The target is Nucleotidyltransferase domain protein.

Target sequence: MEFGLKRIDLEYIIKTIEKFPEIEKAIIFGSRAKGNYKPGSDIDIAIYGEKINFDIVSKLHSNLEEKGPMPYFFDVVDVTHINHKELKEHIERVGKIIYSRIG

Starting minibinder sequence: MSPAIRRKAETMARFYRRRARRSRNPFLRELFAARADMLENFLRTGYPTDDPGLAAYFAYYVYGL

The two are predicted to dock like this:
């Protein structure tokens, strides 16, 4: 189990992200990337892409948490368009890439 | 404030307030709460924050800059 997730659940997350061409890269961070998660821990996902806007963030969150078959809660954060050095450094330090768009 | 900008700020504020209340990652709770606070203040006063991290977020997401 990677990130404390079944392979089928991780595959569902990746396939859901893939549906958004605006997303160029996705990274799991937080406790699931650090390995100190609990069974109820959120799945924290950082997304990267020049064309990401709020509609993309909210739709991805909804597709994962509300429409998905999984009992997990998700957090989705756009890292391309923020000026938050501490968050960016945290993700670079502990994050694990789960998706990169081939282009 | 234009009606389109107000609607967008309202939708975003509700989203981040909910995330701030539900996230179990303490760092993300604080991040989402700060975004919700800024958007709610903008809706009340018309003035965004001068915090550099939130200002960049505001300019891009609310105004498309």
């Amino acid at each position: 189990m990677e990130f404390g997730l079944k392979r089928i659940d991780l595959e569902y997350i990746i396939k859901t992200i893939e549906k958004f061409p605006e997303i160029e890269k996705a990274i799991i961070f937080g406790s699931r990337a650090k390995g100190n998660y609990k069974p109820g821990s959120d799945i924290d996902i950082a997304i990267y892409g020049e064309k990401i806007n709020f509609d993309i963030v909210s739709k991805l969150h909804s597709n994962l948490e509300e429409k998905g078959p999984m009992p997990y809660f998700f957090d989705v954060v756009d890292v391309t368009h923020i000026n938050h050095k501490e968050l960016k450094e945290h993700i670079e330090r502990v994050g694990k890439i789960i998706y990169s768009r081939i282009g | 404030m234009s009606p389109a900008i107000r609607r967008k700020a309202e939708t975003m504020a509700r989203f981040y307030r909910r995330r701030a209340r539900r996230s179990r990652n303490p760092f993300l709770r604080e991040l989402f709460a700060a975004r919700a606070d800024m958007l709610e203040n903008f809706l009340r006063t018309g003035y965004p924050t001068d915090d550099p991290g939130l200002a960049a977020y505001f300019a891009y997401y609310v105004y498309g800059l």

Every structure and binding outcome here is a computed prediction, not a laboratory measurement.

Is the binder's L28Y variant predicted to bind the target more strongly than the starting design, our first baseline?

Prediction: No, it appears to bind far more weakly. L28, in the binder's second helix, rests against target F29, D44 and D75. With tyrosine there, the binder cannot be placed reliably on the target, which suggests that the larger, rigid ring fits this spot poorly.

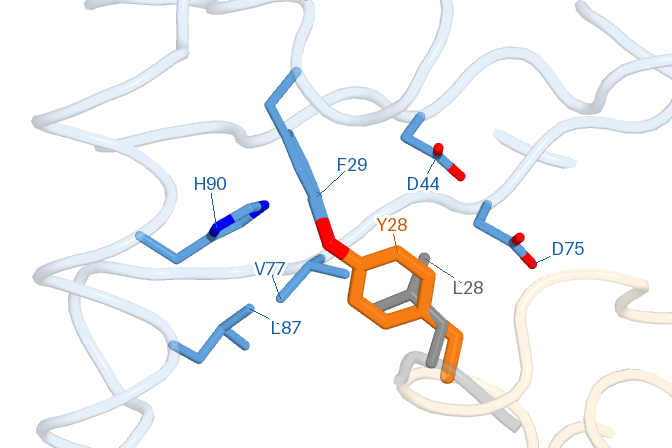
L28Y near target F29, D44, D75 and V77, with the old side chain gray, the new one orange and target residues blue. Each close-up shows one of several predicted models, with close polar atoms joined by dashes; the text counts only contacts that most of the models share.

What would you expect L28R to do to the strength of binding, if anything?

Prediction: Probably weaken it greatly. Arginine might seem a good partner for target D44 and D75, but no dependable complex emerges. Leucine's nonpolar packing, which also involves target F29, may be worth more than a complementary charge.

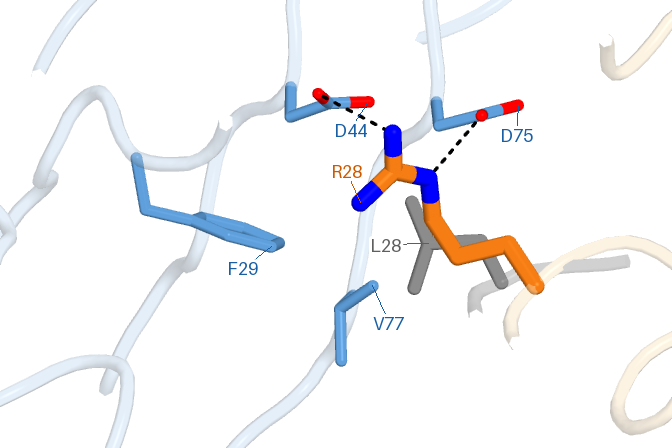
L28R with target F29, D44, D75 and V77.

Would L28K help or hurt the interaction with the target?

Prediction: Hurt, and badly. Lysine is slimmer than arginine, yet the binding arrangement again becomes uncertain. Taken together, the tyrosine, arginine and lysine designs suggest that this site needs a compact hydrophobic side chain. The baseline keeps L28.

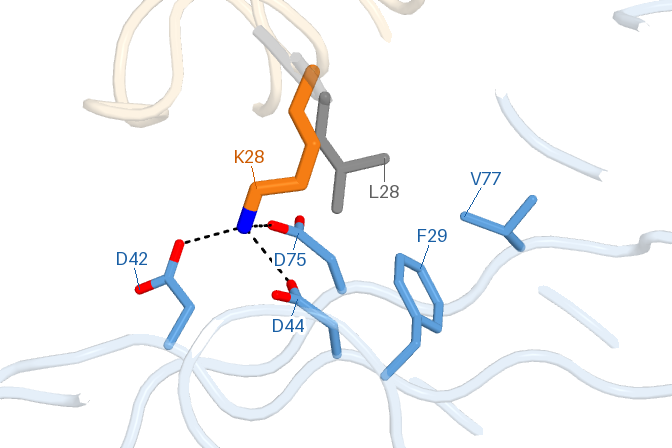
L28K with target F29, D42, D44 and D75.

Is the A56T variant predicted to bind the target more strongly?

Prediction: No, it appears comparable. A56, in the binder's third helix, has no lasting contact with the target, and threonine only grazes target H81. Binder L31 also gains packing against target H84, without evident benefit, so alanine stays.

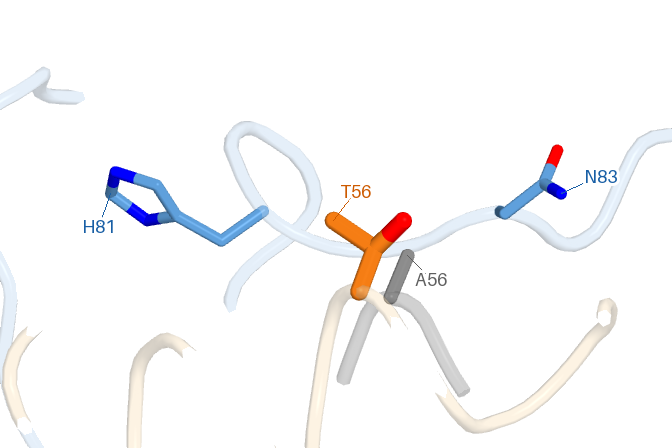
A56T beside target H81 and N83.

What effect, if any, would you expect Y60L to have on binding?

Prediction: Probably none. In the binder's third helix, Y60 lies against target I52 and H81, hydrogen bonding to H81 and to the backbone of I52. Leucine retains only the packing on H81. The tyrosine's hydrogen bonds therefore seem dispensable in this design, though with nothing gained the baseline is unchanged.

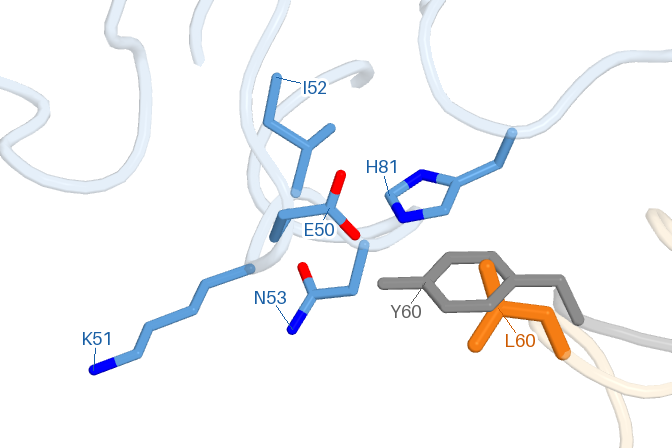
Y60L with target E50, I52, N53 and H81.

Would S23Y help or hurt the interaction?

Prediction: Hurt. S23, in the loop between the binder's first two helices, hydrogen bonds to target D42 and D75. Tyrosine instead leans on D75 and bonds to the backbone of target F74. Although binder L31 picks up target I82, binder R24 loses its backbone hydrogen bond to D42, and binder F15 loses touch with target V57 and S58. Making room for the ring seems to disturb the surrounding interface, and serine stays.

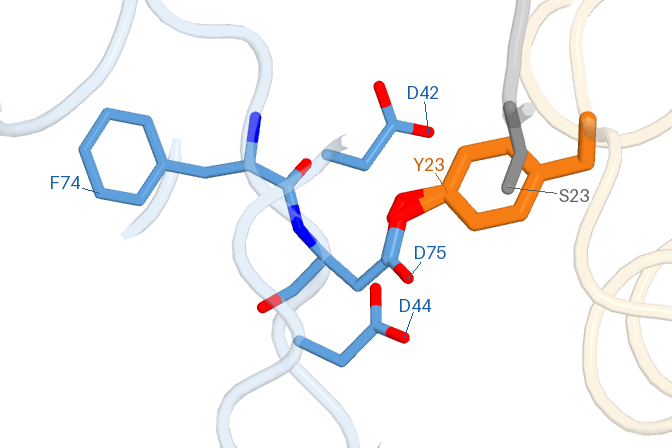
S23Y with target D42, D44, F74 and D75.

Is the R35K design predicted to bind more strongly than the baseline?

Prediction: No, it looks much the same. R35, in the binder's second helix, only brushes target I82, and lysine does likewise while preserving the positive charge. A salt bridge appears between binder K8 and target D55 but brings no apparent advantage. The mutation is not kept.

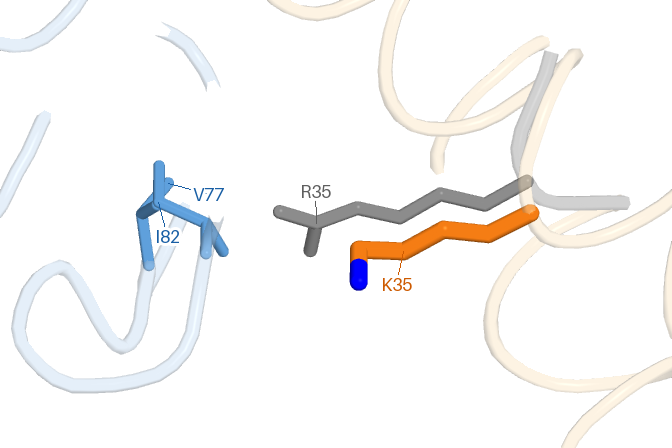
R35K near target V77 and I82.

What would you expect N25K to do to the strength of binding?

Prediction: Probably nothing. The hydrogen bond from binder loop residue N25 to target D44 becomes a salt bridge, while binder L28 loses its packing against that aspartate. The changes may offset each other, or D44 may be served equally well by either polar partner. N25 remains.

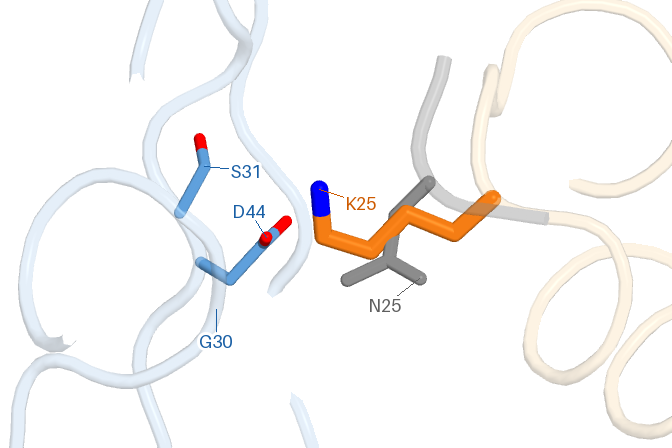
N25K with target G30, S31 and D44.

Would S23H help or hurt the interaction with the target?

Prediction: Hurt, severely. Where serine hydrogen bonds to target D42 and D75, histidine yields no trustworthy bound structure. Like tyrosine, it may be too bulky for this loop position, although the contacts do not explain why the smaller ring fares worse.

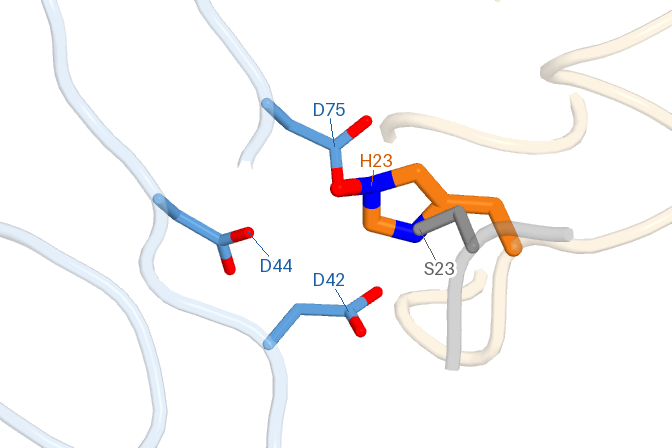
S23H with target D42, D44 and D75.

Is the Y60Q variant predicted to bind the target more strongly?

Prediction: No, it appears comparable. Glutamine gives up the tyrosine's contacts with target I52 and H81 and forms no persistent ones of its own, while binder L31 gains packing on target H84. As with leucine, an uncharged replacement seems tolerable here, but Y60 stays.

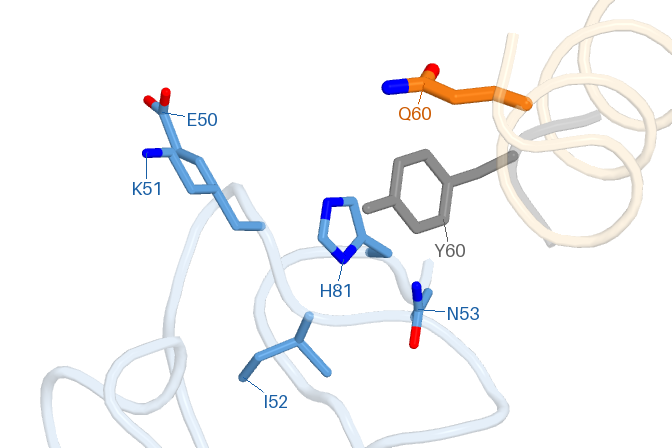
Y60Q with target E50, I52, N53 and H81.

How would you expect S23D to change binding, if at all?

Prediction: Probably weaken it sharply. No reliable complex is found, so the explanation rests on serine's surroundings. Aspartate would replace a hydrogen bond donor with a negative charge beside target D42 and D75, which likely repel it. A small, neutral hydroxyl seems to suit this position best, and S23 is retained.

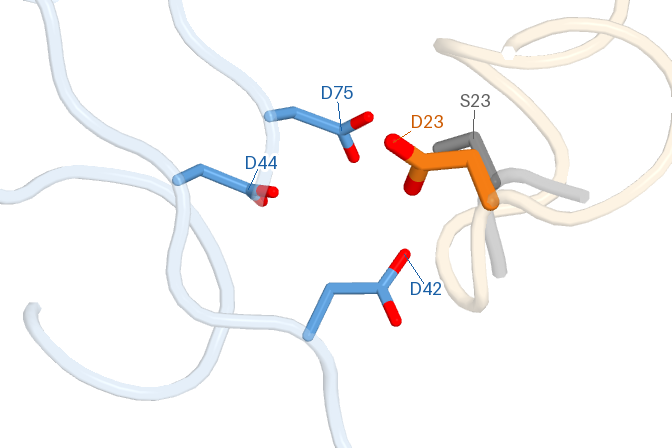
S23D, with the variant laid onto the baseline's pose, beside target D42, D44 and D75.

Would F15Q help or hurt the interaction?

Prediction: Hurt, by a wide margin. F15, in the binder's first helix, spreads across F54, V57, S58 and H61 on a target helix. With glutamine, the binder has no convincing placement. A flexible polar amide probably cannot replace the broad hydrophobic face of the ring, so F15 stays.

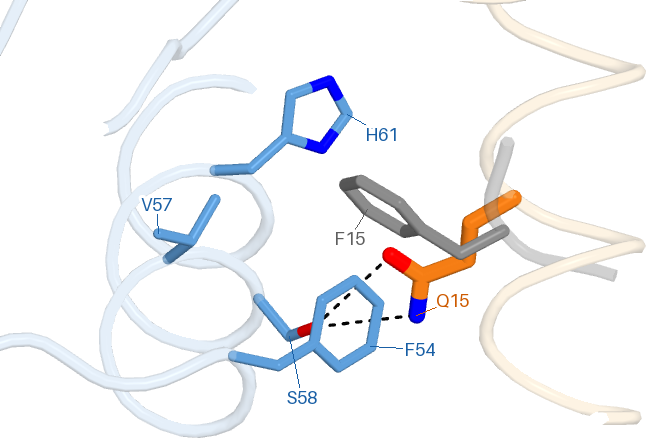
F15Q with target F54, V57, S58 and H61.

Is the R19Q variant predicted to bind the target more strongly?

Prediction: Yes, it appears to bind more strongly. R19, in the binder's first helix, rests on target H61, forms salt bridges with target E65 and D75, and hydrogen bonds to the backbone of target F74. Glutamine gives up the salt bridges but keeps the packing on H61 and adds a hydrogen bond to it, while binder R22 takes over the pairing with E65. The shorter amide may fit better beside the histidine when a neighbor can supply the charge. R19Q joins the baseline.

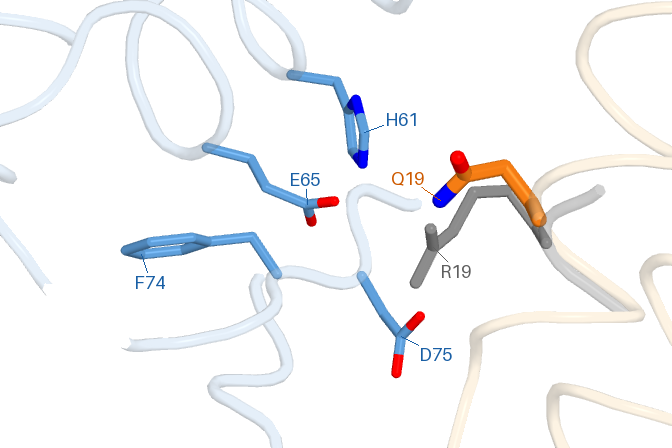
R19Q with target H61, E65, F74 and D75.

What would you expect Y57L to do to binding on this new baseline?

Prediction: Probably strengthen it greatly. Y57, in the binder's third helix, only skims target H81 and I82, whereas leucine settles against H81. Meanwhile binder Y60 loses its hydrogen bond to that histidine, and binder Y61 stops packing on it. The smaller, branched side chain plausibly fits this target loop well enough to outweigh those losses. The baseline is now R19Q+Y57L.

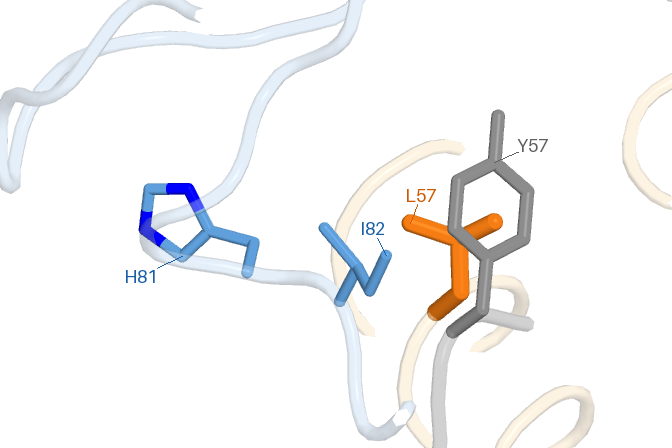
Y57L beside target H81 and I82.

Would Y61R help or hurt the interaction with the target?

Prediction: Hurt, heavily. Y61, in the binder's third helix, lies against target N53, F54 and D78 and hydrogen bonds to D78. Arginine holds none of these contacts, despite the nearby acid. Neighboring binder Y60 also loses its packing on target I52 and its bonds to the backbone of target E50 and I52, so the ring at 61 may steady this whole region. A new salt bridge from binder K8 to target D55 does not compensate, and Y61 stays.

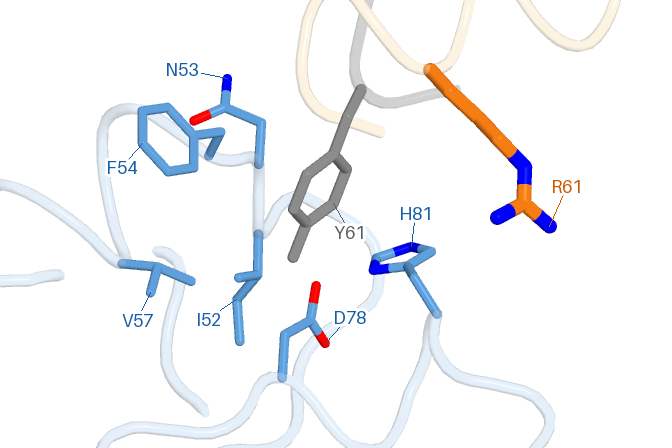
Y61R with target I52, N53, F54 and D78.

Is the Y60D design predicted to bind more strongly than the baseline?

Prediction: No, it appears to bind much more weakly. In this baseline, binder Y60 hydrogen bonds to the backbone of target E50 and I52 and nestles against target I52, N53 and H81. Aspartate scarcely reaches N53, and binder Y61 loses its own packing there, although binder K8 pairs with target D55. Since leucine and glutamine are tolerated, the negative charge may matter more than the missing ring, but those comparisons come from an earlier baseline. Y60 is kept.

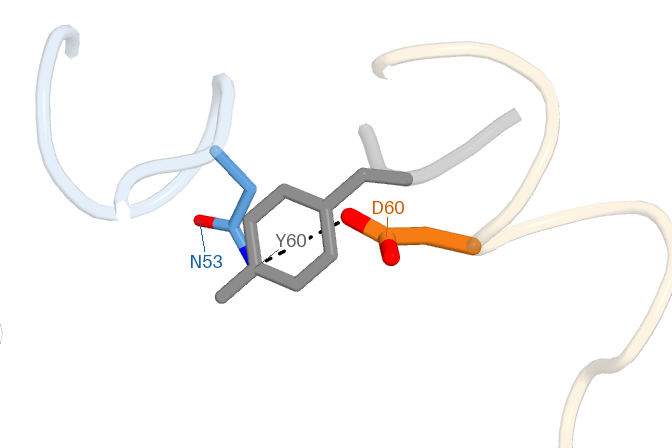
Y60D beside target N53, with the old binder laid onto the new pose.

What would you expect F27G to do to the strength of binding, if anything?

Prediction: Probably strengthen it. F27, early in the binder's second helix, makes only glancing contact with target L87 in this baseline, and glycine has no stable contact at all. The contacts do not explain the gain; perhaps removing a little-used ring lets the adjoining loop settle more comfortably. The baseline becomes R19Q+F27G+Y57L.

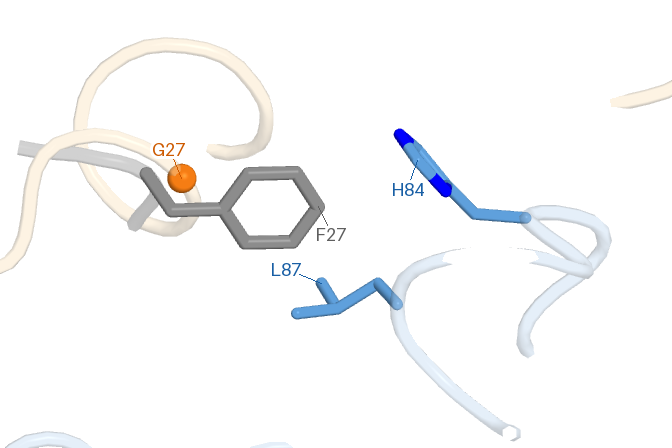
F27G near target H84 and L87.

Would R35H help or hurt the interaction?

Prediction: Neither, really. Histidine, like arginine, sits just within reach of target I82, and binder L31 loses its packing on that residue at no evident cost. Together with the lysine design, this suggests that position 35 contributes little to the interface. The mutation is not carried forward.

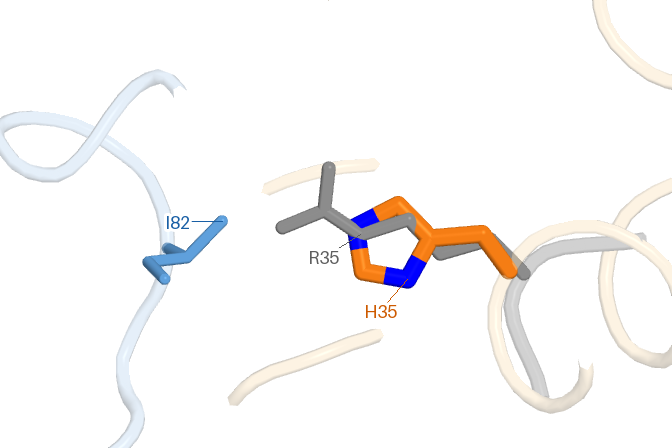
R35H beside target I82.

The best design overall is R19Q+F27G+Y57L, which has a confidently modelled interface and is predicted to bind far better than the start.

Its sequence: MSPAIRRKAETMARFYRRQARRSRNPGLRELFAARADMLENFLRTGYPTDDPGLAALFAYYVYGL

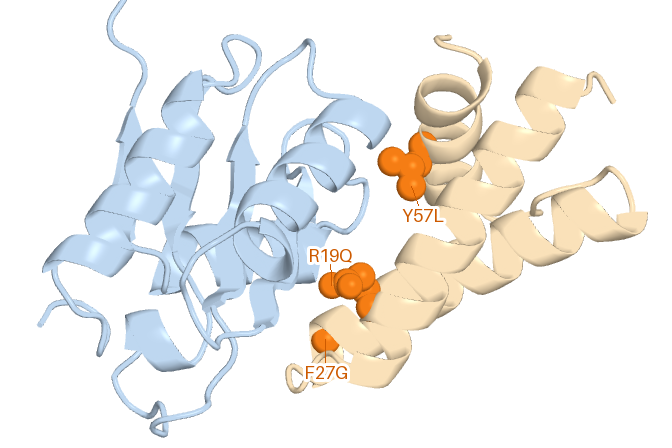
The whole final complex, with the target pale blue, the binder pale orange and the side chains that differ from the start as orange spheres.

For this target, the predictions favor well-fitted hydrophobic side chains on each binder helix. In the first, aromatic F15 covers target F54, V57, S58 and H61, with binder M12 and Y16 also meeting F54. In the second, compact L28 sits against target F29, D44, D75 and V77, supported by binder F32 on target D75 and V77 and binder L31 on target I82, H84 and L87. In the third, leucine is preferred to tyrosine at 57, while Y61 supplies both aromatic packing and a hydrogen bond to target D78.

Among polar residues, the predictions favor a small serine at binder position 23 facing target D75, and glutamine at 19 against target H61. Around them, binder R18 and R22 pair with target E65, binder R24 pairs with target D42, and either asparagine or lysine at 25 serves target D44. Binder position 27 does better as glycine than as phenylalanine, while the mutations tried at 35 and 56 make little difference.

The binder changes to avoid, according to these predictions, are tyrosine or a positive charge at 28, a ring or an acid at 23, glutamine at 15, aspartate at 60 and arginine at 61. Although this target surface is rich in acids, a side chain's fit appears to count for more than added positive charge.